# Fitting a nanobody to a DUF4406 protein

How can a binder offer a protein surface something better than water? It must cover greasy side chains closely while replacing the hydrogen bonds that buried polar groups give up. Here a nanobody faces that problem on the helices, strands and loops of a DUF4406 domain-containing protein from Bacteroidales.

Target: MKWYISGKISGLPTDQVTAKFQQAEQQIRAFGHEPVNPINNGLGSEASWNEHLVADVALLLECDAIYLLKDWGDSRGSRIEANIAEECGLQIVHQPEYATYESRM

Starting nanobody: EVQLVESGGGVVQPGGSLRLSCAASGFFIRAVDMYWYRQAAGIERELIASITTDGSTNYVDSVKGRFTISRDNSENTMYLQMNSLRAEDTGLYYCAALLKIPGTRTLLFYWGQGTLVTVSS

Predicted complex (target, then binder):
Amino acid sequence: MKWYISGKISGLPTDQVTAKFQQAEQQIRAFGHEPVNPINNGLGSEASWNEHLVADVALLLECDAIYLLKDWGDSRGSRIEANIAEECGLQIVHQPEYATYESRM
Amino acid sequence: EVQLVESGGGVVQPGGSLRLSCAASGFFIRAVDMYWYRQAAGIERELIASITTDGSTNYVDSVKGRFTISRDNSENTMYLQMNSLRAEDTGLYYCAALLKIPGTRTLLFYWGQGTLVTVSS
């Protein structure tokens, strides 16, 4: 099944964004599914935010699920993508969070 | 009610073997993707193996060739066969299932309580 990766891009260093989305690709493959990474959607830096969103939604709607990264709630684009995914009948998968168990000690 | 109960952990010497079990109730394991995770002290849980509904298996590089995930749908139980164990395999081992929240399209990870594996010389 194809899983679209959705998370915060704006306001973060490019190398951190790239690494974060590549890690998500590895996680999705380990889950036994095919990742769709929108970071290289074919648009250059001159494209508007809306043009990026349209291209990314086209990729999203080719998928079976959206994979919401931990910071998705801090991203306007990810919140829009999550709403589109829900209304269009995609499965919604949240990136797992585990570090909180160990911080208790 | 969804429950996952791990068993089979223990103390073993390096190079030894253990077989972990994950008994599931409240759902059929054949209908969902199932996972093994491990957690060493002070480290985040890491995914180590998966088995999808079609029976395909996936492993992280650190366990490939040493660990085998399998399931018995008639017993509703998943297994992890661990061979050639190393000290760095020490940790708490969790099974997990990716289940749909009823009435939604949201999938959530459900976890067992974990079983401890200690590899010591």

All structures are predicted, and every binding verdict is computed from their interfaces rather than measured. Numbering is sequential along each chain, not by an antibody scheme. Swaps are always in the binder, whose binding loops are called CDRs.

## Round 1: T52->S, R105->S, T106->W

The starting nanobody has no reliable pose, so its contacts are unknown. If it acquires T52->S in CDR2 with R105->S and T106->W in CDR3, which way does binding move?

Prediction: Downward, most likely. The pose remains uncertain, leaving no contacts to explain why, and the swaps are dropped.

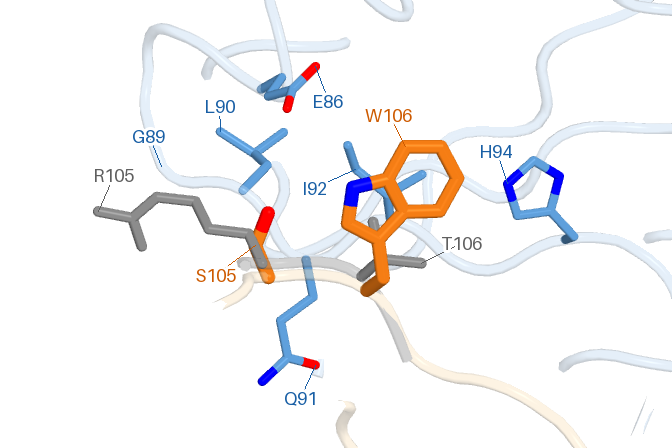
R105->S and T106->W near target E86, L90, I92 and H94, with old side chains gray, new ones orange and target residues blue. In every panel, a dashed line is a polar contact in that particular model; the description keeps to bonds found in a majority of the models.

## Round 2: N58->G, L98->I, F109->H

What verdict would you give N58->G in CDR2 with L98->I and F109->H in CDR3, again without known contacts?

Prediction: Unfavourable; binding goes down. No trustworthy pose emerges to suggest a cause, and the starting design stays.

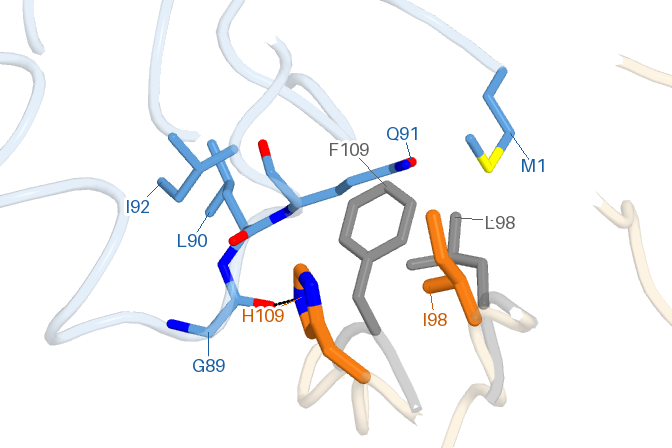
F109->H and L98->I near target M1, L90, Q91 and I92, with the old binder laid onto the new pose.

## Round 3: F109->W

True or false: enlarging the CDR3 ring with F109->W costs the binder some binding.

Prediction: False; it gains binding. A credible pose appears, with W109 against target F31 and P96 and hydrogen-bonded to the backbone of target H94. Tryptophan probably suits this spot because it combines a broad ring with an NH donor that phenylalanine lacks. We keep it.

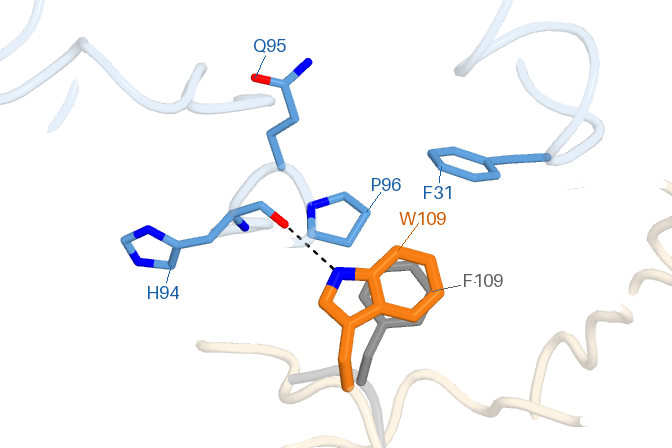
F109->W beside target F31, H94 and P96.

## Round 4: R105->N

In CDR3, R105 lies against target G89 and L90, hydrogen-bonds to the G89 backbone, and pairs backbones with target I92. With R105->N, would the binder hold on more firmly?

Prediction: Yes, more firmly. N105 retains the L90 contact and I92 pairing, though the G89 contacts go. A short, neutral side chain may fit this strand edge with less loss of freedom than arginine. We keep it.

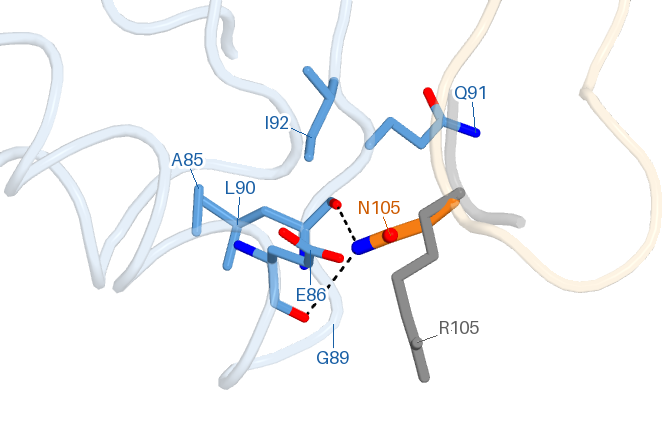
R105->N beside target E86, G89, L90 and I92.

## Round 5: L98->I

Binder L98, in CDR3, rests on target V93. If the best design so far acquires L98->I, where does binding go?

Prediction: Most likely down. I98 still touches V93, so the contacts do not explain the loss. Leucine stays.

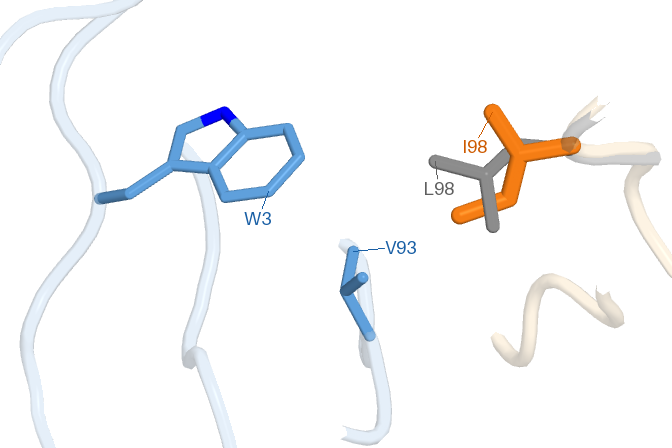
L98->I beside target W3 and V93.

## Round 6: W109->S

Binder W109 touches target F31 and P96 and bonds to the H94 backbone. How would you judge W109->S?

Prediction: Very unfavourable; binding falls sharply. The binder can no longer be placed reliably, presumably because serine is too small to replace the ring. Tryptophan stays.

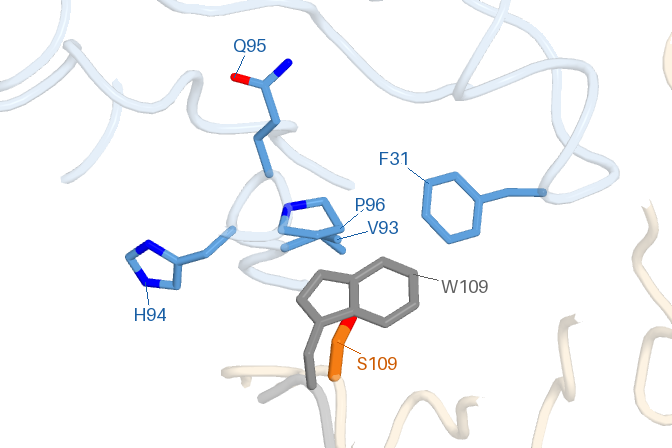
W109->S with target F31, H94 and P96.

## Round 7: T52->L, W109->F

Binder T52 touches target G32, while W109 spans target F31, H94 and P96. True or false: T52->L with W109->F costs binding.

Prediction: True, much is lost. L52 still meets G32 and F109 still meets F31 and P96, but the H94 hydrogen bond disappears. Binder S50 leaves F31, and binder L98 shifts from target V93 to W3. Round 3 makes the missing tryptophan a suspect, although L52 may contribute. Neither swap stays.

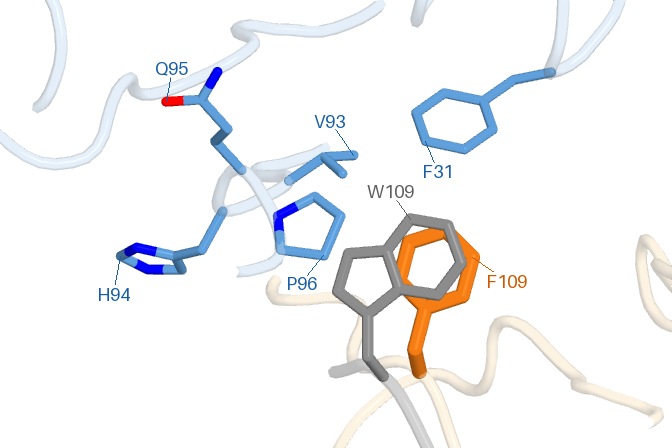
W109->F beside target F31, H94 and P96.

## Round 8: Y35->N, S50->I

Y35 in CDR1 and S50 in CDR2 both touch target F31, and S50 hydrogen-bonds to the backbone of target A30. Would Y35->N with S50->I give a firmer hold?

Prediction: No, a far weaker one. N35 makes no lasting contact, and I50 touches A30 and F31 without the hydrogen bond. Binder E44 gains a salt bridge to target K70, but binder D33, Y37 and L47 lose contacts with target H33, Y98 and A30, respectively. Losing the ring and the serine hydroxyl may unsettle this whole face. Both swaps are dropped.

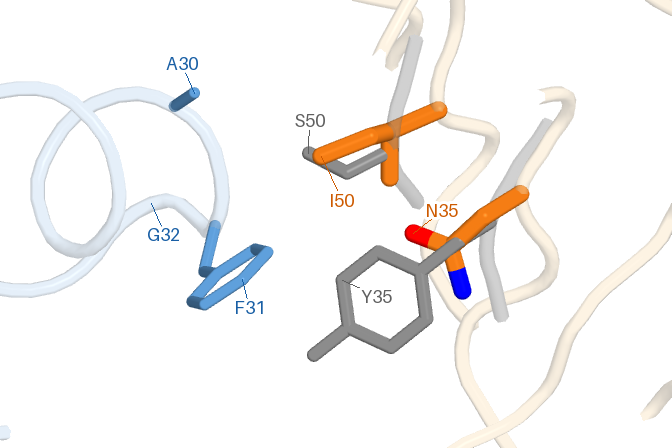
S50->I and Y35->N beside target A30, F31 and G32.

## Round 9: T52->L, K100->E, W109->F

Binder T52 meets target G32, W109 meets target F31, H94 and P96, and K100 in CDR3 has no steady partner. Which way does binding move with T52->L, K100->E and W109->F?

Prediction: Steeply downward. E100 only grazes target Q91, and the contact changes of round 7 recur, including the lost H94 bond. Reversing the charge apparently offers no rescue, and nothing is kept.

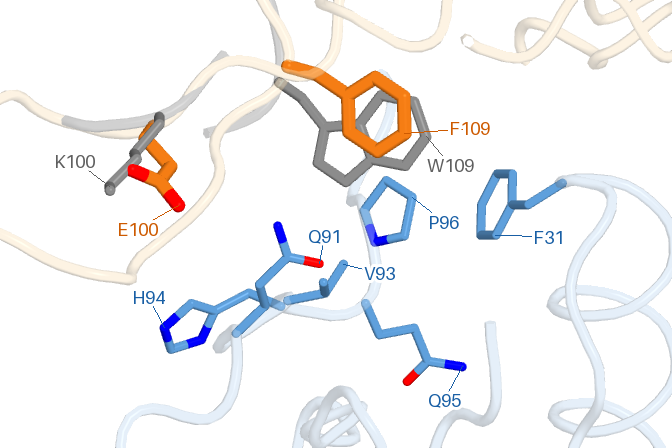
W109->F and K100->E near target F31, Q91, H94 and P96.

## Round 10: D33->P, Y35->H, N105->Q

Binder D33, in CDR1, hydrogen-bonds to target H33; Y35 touches target F31, and N105 meets target L90 and I92. What is your verdict on D33->P, Y35->H and N105->Q?

Prediction: Strongly unfavourable; binding drops. Q105 bonds to the backbones of target E86 and L90, and H35 retains F31. However, P33 loses the H33 bond and binder S50 slips off F31. Those losses may outweigh the new bonds, but no single swap can be blamed. All are dropped.

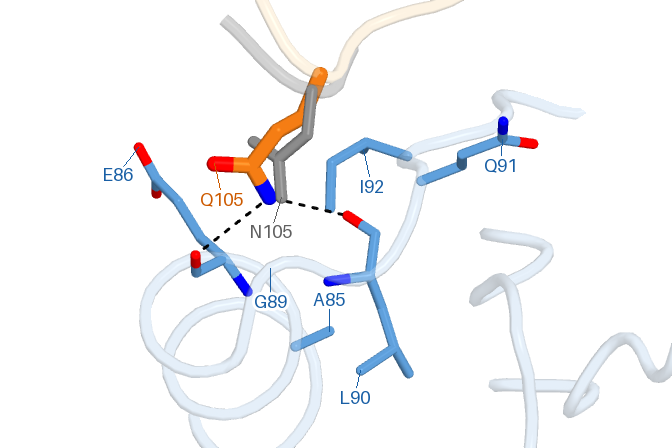
N105->Q beside target E86, G89, L90 and I92.

## Round 11: F28->T, L108->P

Neither F28 in CDR1 nor L108 in CDR3 steadily touches the target. True or false: F28->T with L108->P sacrifices binding.

Prediction: False; binding improves. Neither new residue finds a partner, and binder L107 loses target V93, so contacts do not explain the gain. Proline might stiffen the loop beside W109, but its effect cannot be separated from threonine's. Both carry forward.

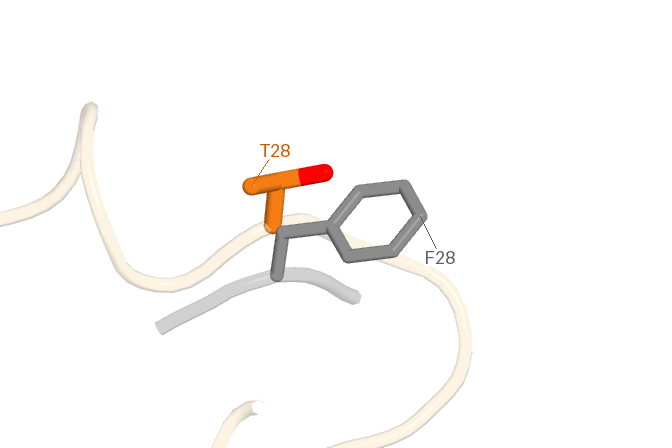
F28->T, with no target residue close enough to draw.

## Round 12: T52->I, T53->P, L98->I

Binder T52 touches target G32, its CDR2 neighbour T53 has no steady contact, and L98 now touches target W3 and V93. Would T52->I, T53->P and L98->I tighten the hold?

Prediction: Yes, it tightens. I52 lies against target H33, P53 has no steady partner, and I98 retains W3 and V93. Binder Q39 also reaches target Y101. Since L98->I alone fares worse in round 5, the benefit may come from reshaping CDR2, though the background has changed too. All three are kept.

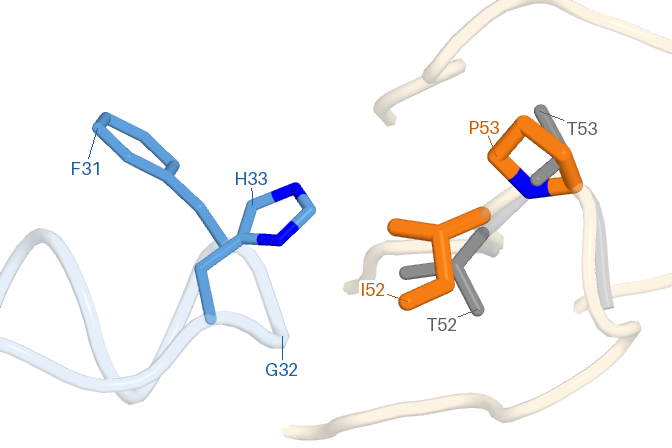
T52->I and T53->P near target F31, G32 and H33.

## Round 13: I29->V

I29 in CDR1 has no regular target contact. If the best design so far takes I29->V, where does binding move?

Prediction: Probably nowhere; it stays about flat. Valine also lacks a partner, so the missing carbon seems unimportant. Isoleucine stays.

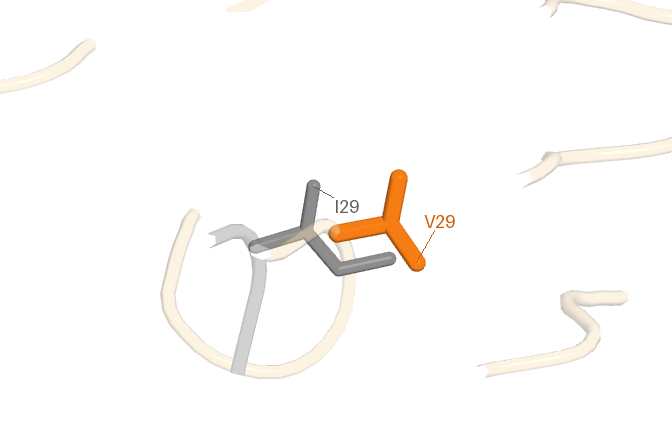
I29->V, with no target residue near enough to show.

## Round 14: K100->R

Binder K100 still lacks a steady partner. How would you rate K100->R?

Prediction: Neutral; binding is roughly flat. Arginine preserves the charge and adds no lasting contact, which probably explains the tie. Lysine stays.

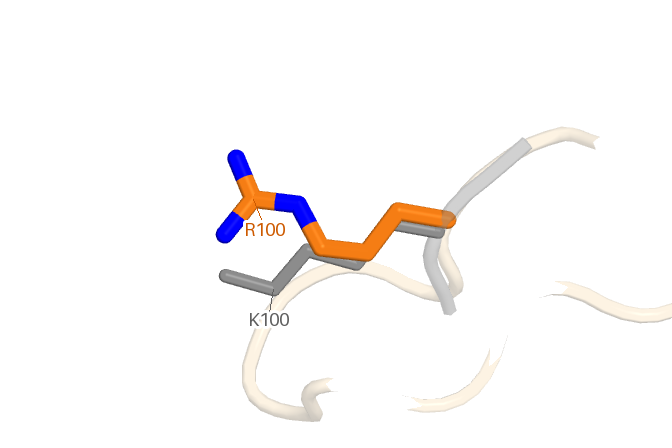
K100->R, with no target residue within drawing range.

## Round 15: D33->N, Y35->F, N58->I

Binder D33 bonds to target H33, while Y35 and N58 touch target F31 and A30, respectively. True or false: D33->N, Y35->F and N58->I together cost binding.

Prediction: True, and heavily. Each retains its partner, and I58 adds target G32. Yet binder S50, I52 and N105 lose their packing against target F31, H33 and G89, respectively. The swaps may shift how the binder sits, though which is responsible is unclear. None is kept.

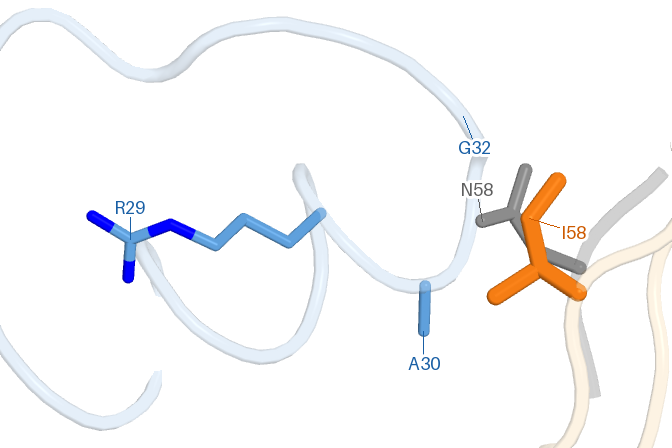
N58->I beside target R29, A30 and G32.

## Round 16: D33->R, T106->D, W109->N

Binder D33 bonds to target H33, T106 brushes target I92, and W109 engages target F31, H94 and P96. Would D33->R, T106->D and W109->N make the grip firmer?

Prediction: No, far less firm. No dependable pose remains. Losing tryptophan could suffice, as round 6 suggests, but the altered charges may also matter. All are dropped.

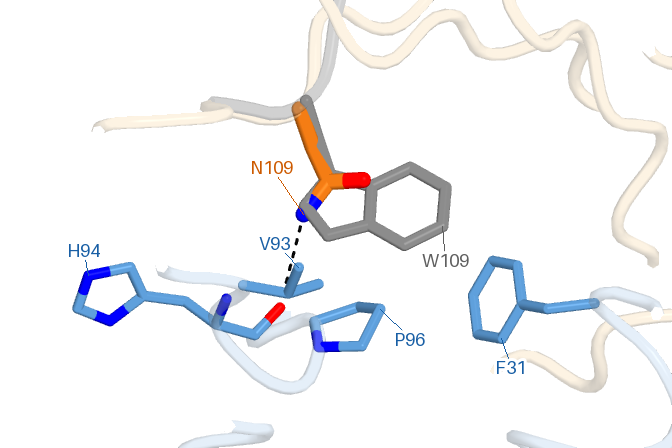
W109->N with target F31, V93, H94 and P96.

## What this target wants

The best design overall combines F28->T, T52->I, T53->P, L98->I, R105->N, L108->P and F109->W. It has a confidently modelled interface and is predicted to bind far better than the start.

Final nanobody: EVQLVESGGGVVQPGGSLRLSCAASGFTIRAVDMYWYRQAAGIERELIASIIPDGSTNYVDSVKGRFTISRDNSENTMYLQMNSLRAEDTGLYYCAAILKIPGTNTLPWYWGQGTLVTVSS

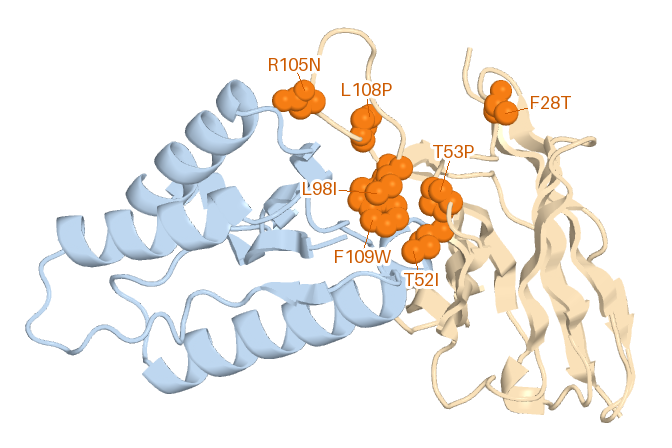
The final complex, with target pale blue, binder pale orange and side chains that differ from the start as orange spheres.

The predictions most clearly favour tryptophan at binder position 109, covering target F31 and P96 while bonding to the H94 backbone. They also prefer asparagine to arginine at 105. In the final model, N105 bonds to the backbones of target E86 and L90, and both it and binder L107 pair backbones with target I92. An aliphatic side chain at binder 98 covers target W3 and V93.

Around target A30 to H33, the favoured arrangement has binder Y35 supplying a ring, D33 and the small S50 supplying hydrogen bonds, and L47, I52 and N58 adding packing, though none is tested alone. Framework residues Y37, E44, R45 and W111 gather around target Y98, while binder Q39 reaches target A99 and Y101. Prolines at binder 53 and 108 accompany predicted gains, and conservative swaps at 29 and 100 change little.

The predictions argue against replacing W109, even with phenylalanine, and against combined swaps that disturb binder D33, Y35 or S50, even when new contacts appear elsewhere.